Reshaping a nanobody against a Rhodocyclales response regulator

The starting design is a nanobody that sits against the C-terminal tail and neighbouring loops of its target, a two-component system response regulator from Rhodocyclales. Every structure and outcome here is computed, and none comes from an experiment.

Target: MSQTKTLTTERGTPLRLLVVVPEQEGESAVERHLARTAAPGCEVIGRAFTETQALHRYFQCVPDVVILDCAVVPEEPARLVGLLKRMAPGSCIIALVGAADSVAACAARALGADAVGLLDDLSGLLDKLAAADTV

Starting nanobody: QVKLEESGGGLVQAGGSLRLSCAASGRTFVRLAMGWFRQTPGKERELVAAIRRIGNTTHYADSVKGRFTISRDNAKSTVYLQMNSLKPEDTAVYYCAAKDTITGEMYWGPGTQVTVSS

Residues are numbered sequentially along each chain, with no antibody scheme. The binder's Ala33, Phe37, Lys99 and Thr101 line the target's tail, Asp133 to Val135. Its CDR2 residues Arg52, Arg53 and Ile54 also meet target Asp133, and its Val30 rests on target Gly90. Each step makes replacements in the binder and is compared with the current lead, initially this design.

1. In CDR2, Ile54 rests against the target's Asp64, Cys92 and Asp133, with a backbone hydrogen bond to Asp133. Would p.Ile54Leu likely compromise the binder's hold? Yes, the predicted hold weakens, and the starting design stays. Leu54 keeps only the Cys92 contact, though binder Tyr60 now meets target Glu10. Isoleucine branches closer to the backbone than leucine, a shape that probably fits this spot better.

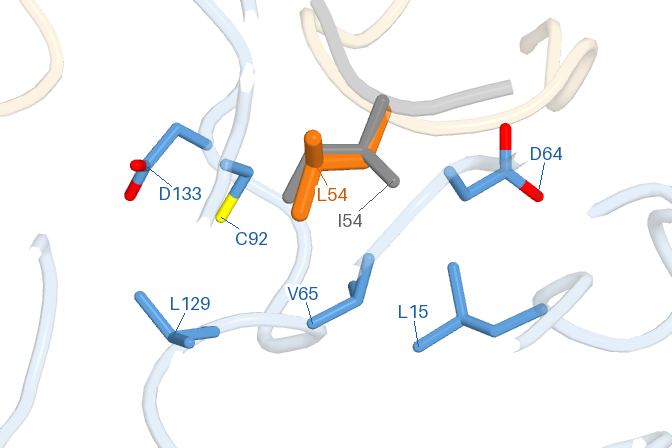
The p.Ile54Leu site with target Asp64, Cys92 and Asp133, showing the old side chain in gray, the new in orange and target residues in blue. These views use one predicted model apiece and draw its polar contacts as dashes; the discussion ignores those that don't recur across predictions.

2. Ala98, in CDR3, only grazes target Val135. Should I expect p.Ala98Val to leave binding intact, or change it? Predicted binding stays about the same, and the replacement is set aside. Valine is just as peripheral, so its extra bulk seems to go unused. New contacts from binder Ile54 to target Leu129 and binder Ile102 to target Asp114 bring no evident benefit.

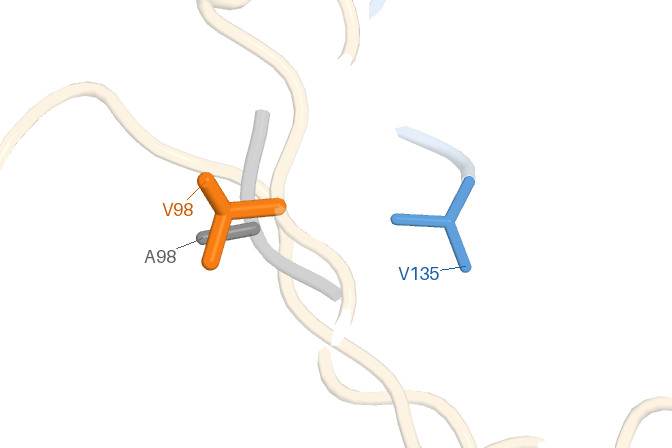
The p.Ala98Val site beside target Val135.

3. Ala33, in CDR1, lies against target Asp133 and Thr134. Does p.Ala33Pro sacrifice binding strength? Yes, modelled strength falls, so the current lead stands. Proline keeps both contacts, but binder Val30 leaves target Gly90, and binder Arg53 loses its hydrogen bond to the target's Ser91 backbone. The rigid ring may distort CDR1 and unsettle its neighbours.

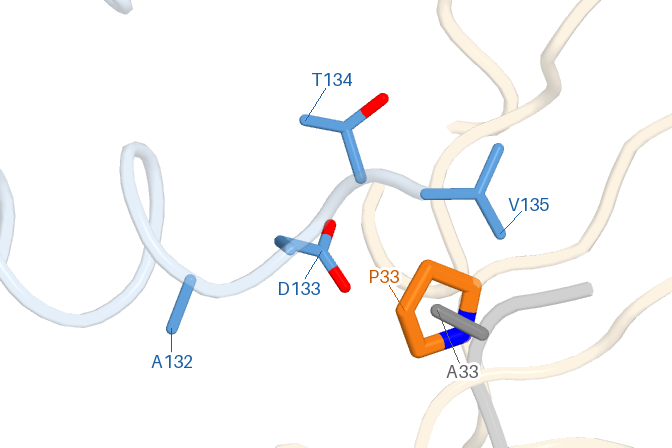
The p.Ala33Pro site with target Ala132 to Val135.

4. Arg53, in CDR2, forms a salt bridge with target Asp114, hydrogen-bonds to the Gly90 and Ser91 backbones and touches Cys92, close to the like-charged Lys85. Its own backbone bonds to Asp133. Is p.Arg53Phe worth making? Probably not, as binding is predicted to fall, and it is dropped. Phenylalanine touches Gly90 and keeps the Asp133 bond, but its ring cannot replace arginine's polar interactions, the likely cause. Binder Arg31 takes up a salt bridge with Asp114, while binder Arg52 loses its bond to the target's Ala130 backbone.

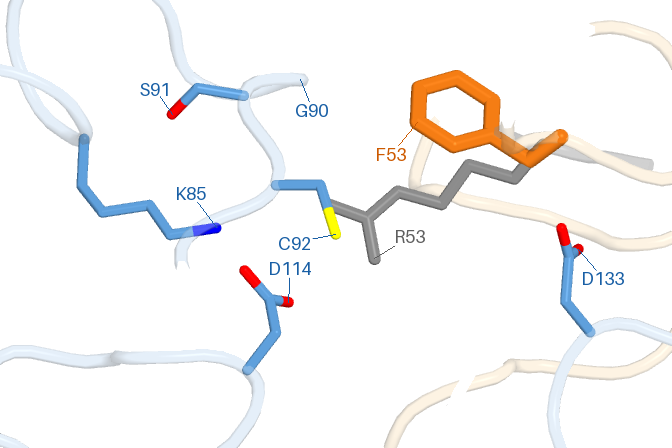
The p.Arg53Phe site with target Lys85, Gly90, Ser91, Cys92, Asp114 and Asp133.

5. Met106, in CDR3, just brushes target Val135. Is p.Met106Arg likely to loosen the hold? No, the hold is predicted to tighten, and this becomes the current lead. Arg106 only skims Thr134 and Val135. Binder Ala33 gains contact with Val135, while binder Arg53 loses its Gly90 bond and Ile54 its packing against Asp133. These changes do not explain the gain, though a positive charge may suit the acidic tail.

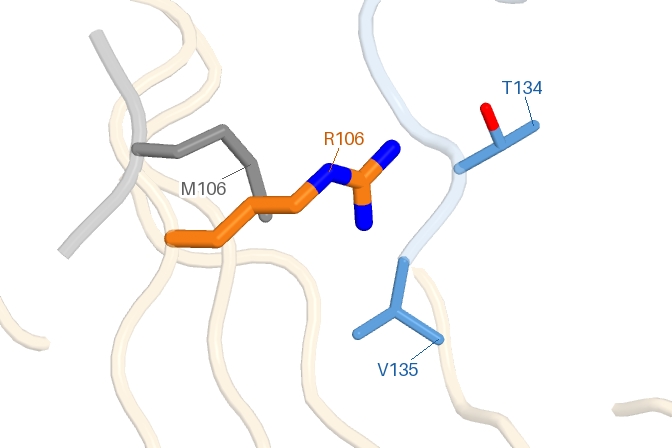
The p.Met106Arg site near target Thr134 and Val135.

6. Met34, in CDR1, has only a glancing contact with target Val135, and Arg52 leans on target Asp133. Should I expect p.Met34Leu with p.Arg52Lys to change binding? Yes, for the better according to the prediction, and both are carried forward. Leu34 remains marginal, while Lys52 keeps the Asp133 contact and adds a salt bridge to target Glu10. That pairing could help, but neither replacement is tested alone, so neither can take the credit.

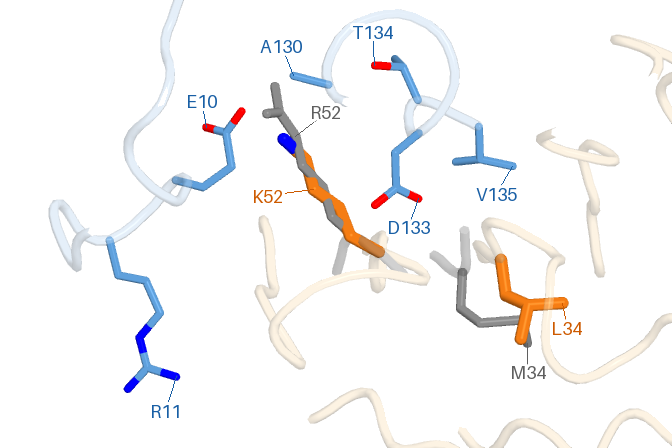
The p.Met34Leu and p.Arg52Lys sites with target Glu10 and Asp133 to Val135.

7. Leu34 hardly reaches target Val135, and Ile102, in CDR3, now rests on target Asp114. Do p.Leu34Val and p.Ile102Leu together cost binding strength? No, predicted strength is roughly preserved, and the current lead is kept. Val34 stays peripheral, Leu102 only grazes target Ala113 and Asp114, and binder Arg53 regains its Gly90 bond. Both positions may tolerate similar aliphatic side chains, or small effects may cancel.

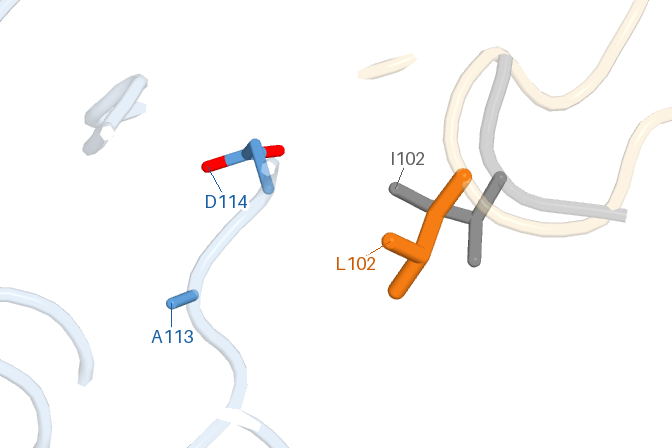
The p.Ile102Leu site beside target Ala113 and Asp114.

8. Gly35, at the end of CDR1, makes only faint contact with target Val135. Is p.Gly35Tyr worth a try? Probably not: a large loss of binding is predicted, and glycine stays. The complex cannot be modelled reliably, so there are no new contacts to read. A bulky ring may crowd the space that the target's tail occupies.

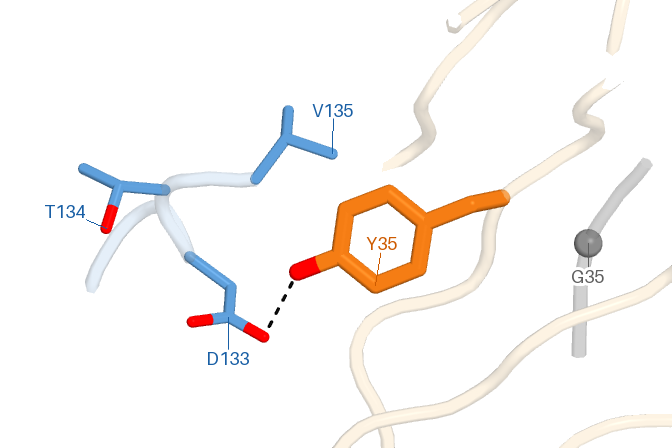
The p.Gly35Tyr site with target Asp133, Thr134 and Val135.

9. Gly55, in CDR2, sits at the edge of contact with target Asp64. Would p.Gly55Lys likely compromise the hold? No, the computed hold tightens, and this design becomes the current lead. Lys55 lies along Asp64 and forms a salt bridge with it. A long, positive side chain reaches a carboxylate that glycine cannot engage, which probably accounts for the gain.

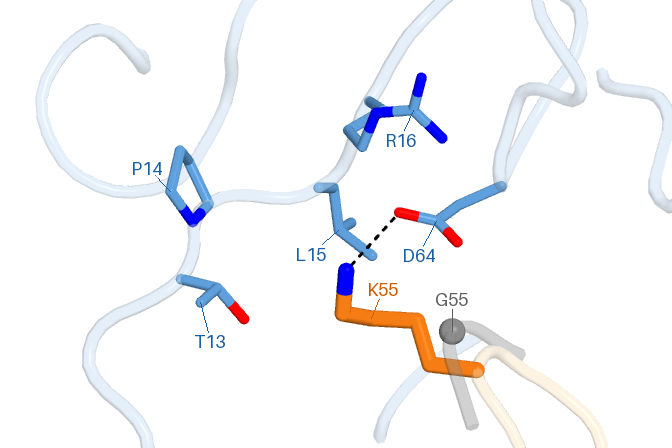
The p.Gly55Lys site with target Thr13 to Arg16 and Asp64.

10. Leu34 is at the fringe of target Val135, and Thr57, in CDR2, rests against target Arg11. Should I expect p.Leu34Phe with p.Thr57Ile to leave binding intact? No, predicted binding becomes much worse, and the pair is discarded. Ile57 leaves Arg11 and merely brushes target Glu10. Phe34 stays marginal, while binder Lys99 gains contact with Val135 and binder Ala33 loses it. This step alone cannot divide the blame.

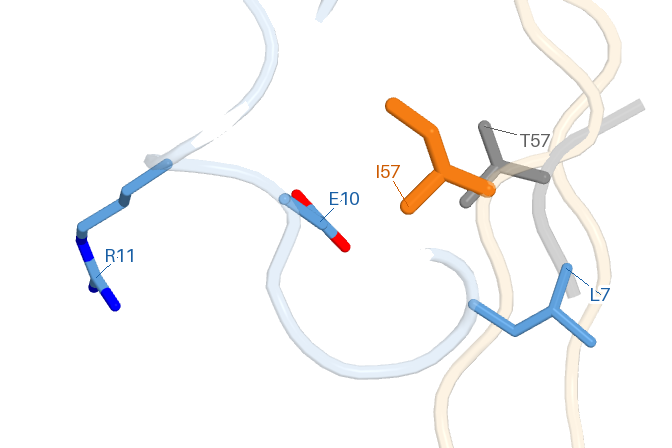
The p.Thr57Ile site with target Leu7, Glu10 and Arg11.

11. With Leu34 still only skimming target Val135, does p.Leu34Phe by itself sacrifice strength? Yes, predicted strength drops, and leucine is retained. Phe34 hardly meets the target, and the Val135 contact again passes from binder Ala33 to Lys99. Position 34 usually faces a nanobody's core, where a ring could displace CDR1. The loss is smaller than in step 10, suggesting that p.Thr57Ile does harm too, perhaps by removing a polar group beside a charged loop.

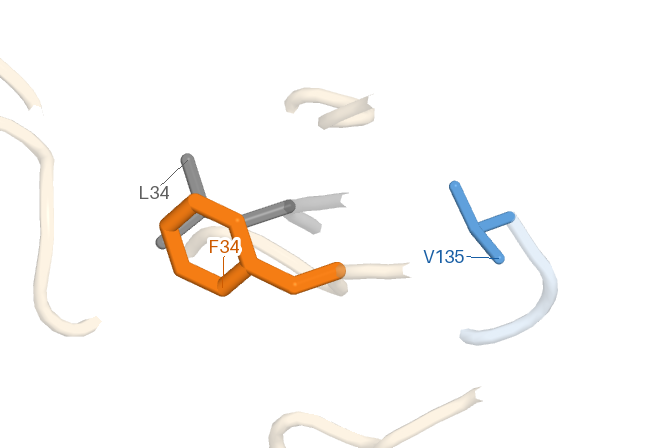
The p.Leu34Phe site near target Val135.

12. In the current lead, Lys52 touches target Asp133, and its salt bridge to Glu10 no longer appears. Is p.Lys52Tyr worthwhile? Probably not, since predicted binding falls steeply, and lysine stays. Tyr52 hydrogen-bonds to Glu10 and spreads across Asp133, Thr134 and Val135. However, binder Ala33 loses Asp133 and Val135, and binder Lys99 trades its bond to the Thr134 backbone for one to the side chain. The ring probably disturbs the tail's seating, and it removes a positive charge from acidic surroundings.

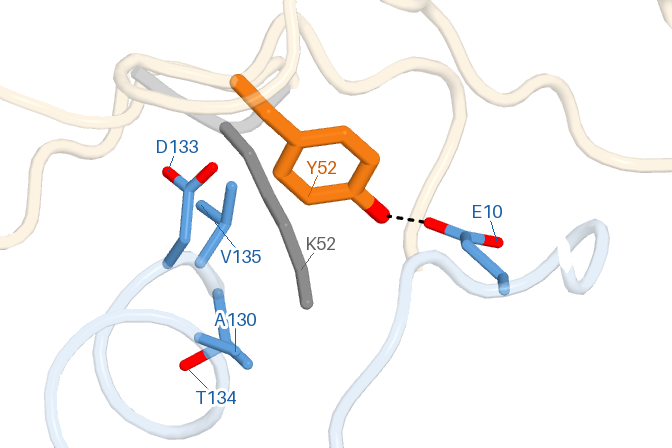
The p.Lys52Tyr site with target Glu10 and Asp133 to Val135.

13. Arg53 still engages target Ser91, Cys92, Asp114 and Asp133. Would p.Arg53His likely weaken the hold? Yes, severely in the prediction, so the current lead is unchanged. The binder shifts, and His53 instead touches target Leu129 and bonds to its backbone. Binder Ile54 loses its Asp133 bond, and binder Ala33 loses Asp133 and Val135. Shorter and mostly neutral, histidine apparently cannot anchor the loop as arginine does.

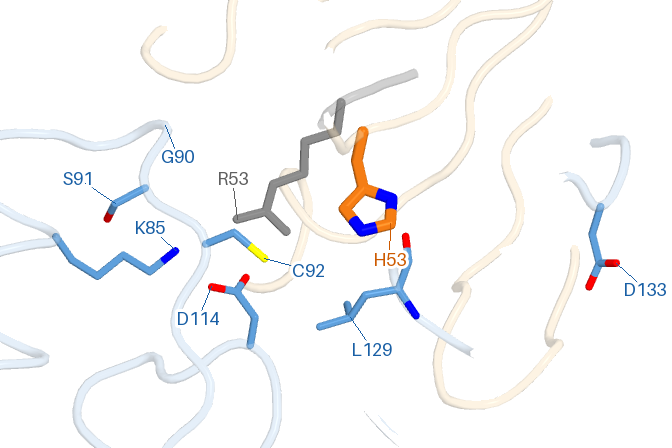
The p.Arg53His site with target Ser91, Cys92, Asp114, Leu129 and Asp133.

14. Ala33 now lies along target Asp133 to Val135, and Thr101, in CDR3, meets target Ala132 and Asp133. Should I expect p.Ala33Ser with p.Thr101Leu to change binding? Yes, much for the worse in the modelling, and neither is kept. No trustworthy placement of the binder emerges. Added polarity at 33 or added bulk at 101 could disrupt the fit around the tail, but their effects cannot be separated.

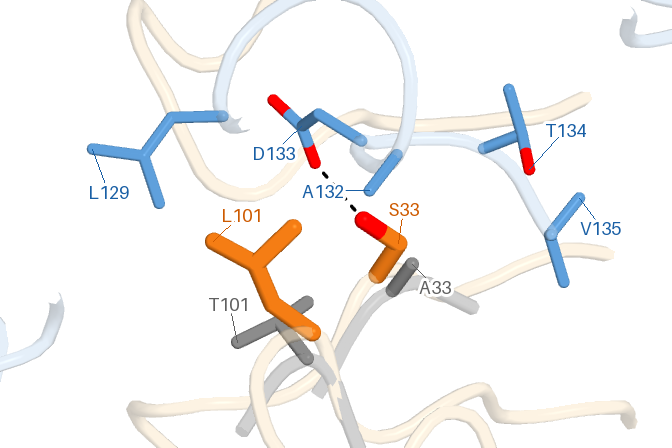
The p.Ala33Ser and p.Thr101Leu sites with target Ala132 to Val135.

15. Arg53 holds its salt bridge to target Asp114, and Thr58, in CDR2, makes a backbone hydrogen bond to target Arg11. Do p.Arg53Leu and p.Thr58Ser sacrifice strength? Yes, a great deal is predicted to be lost, and both are dropped. The modelled arrangement is too uncertain to interpret. Steps 4 and 13 make the missing arginine the likelier cause, although serine's share is unknown.

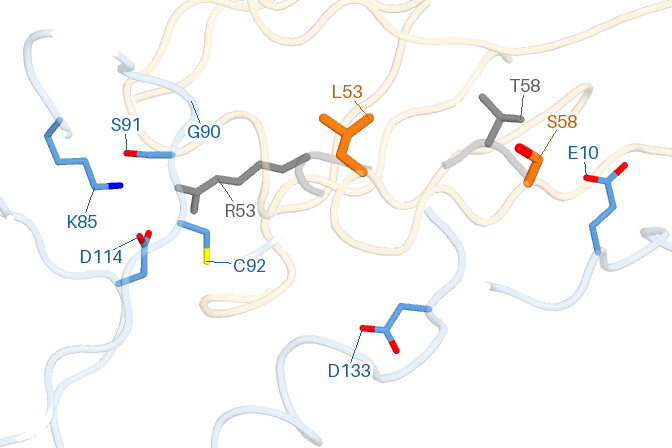
The p.Arg53Leu and p.Thr58Ser sites with target Glu10, Ser91, Cys92, Asp114 and Asp133.

16. Lys55 lies against target Asp64 and pairs with its charge. Is p.Lys55Trp worth making? Probably not: predicted binding drops sharply, and the current lead remains. Trp55 moves to target Leu15, Leu129 and Ala130, with a backbone hydrogen bond to Asp133, while binder Arg53 loses target Cys92. The new hydrophobic contacts apparently cannot make up for the lost salt bridge and the rearranged loop.

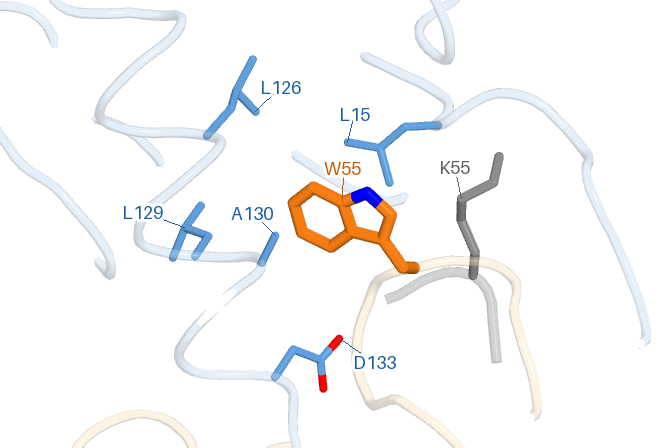
The p.Lys55Trp site, with the old binder laid onto the new pose, near target Leu15, Leu129, Ala130 and Asp133.

The best design overall comes from step 9 and carries p.Met34Leu, p.Arg52Lys, p.Gly55Lys and p.Met106Arg. It is predicted to bind far better than the starting design, and its interface is modelled with confidence.

Final nanobody: QVKLEESGGGLVQAGGSLRLSCAASGRTFVRLALGWFRQTPGKERELVAAIKRIKNTTHYADSVKGRFTISRDNAKSTVYLQMNSLKPEDTAVYYCAAKDTITGERYWGPGTQVTVSS

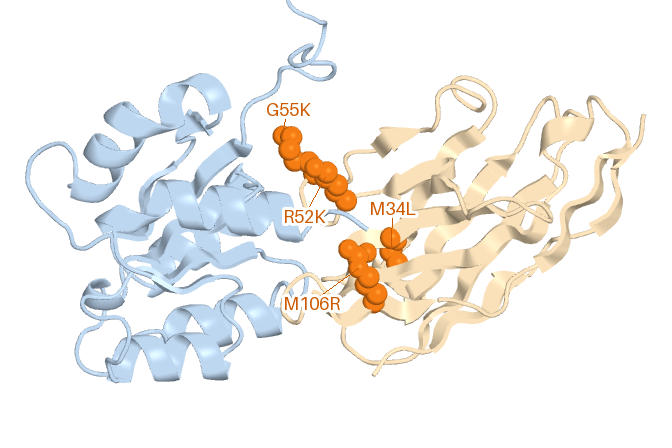
The whole final complex, with the target in pale blue, the binder in pale orange and the side chains that differ from the start as orange spheres.

What does this target want from a binder? The predictions favor long, positive CDR2 side chains facing its acidic residues: Arg53 for target Asp114 and the Ser91 backbone, Lys55 for Asp64, and Lys52 beside Asp133. They also favor a snug seat for the tail, formed by the binder's small Ala33 and Gly35, Thr101, Lys99 and the backbones of Arg53 and Ile54. Isoleucine is preferred to leucine at 54, and arginine to methionine at 106, while Thr57 and Thr58 supply the contact with target Arg11. Aliphatic residues appear acceptable at binder positions 34, 98 and 102. The predictions argue against proline at 33, aromatic rings at 34, 35, 52, 53 and 55, and any trade of a CDR2 positive charge for a broader hydrophobic contact.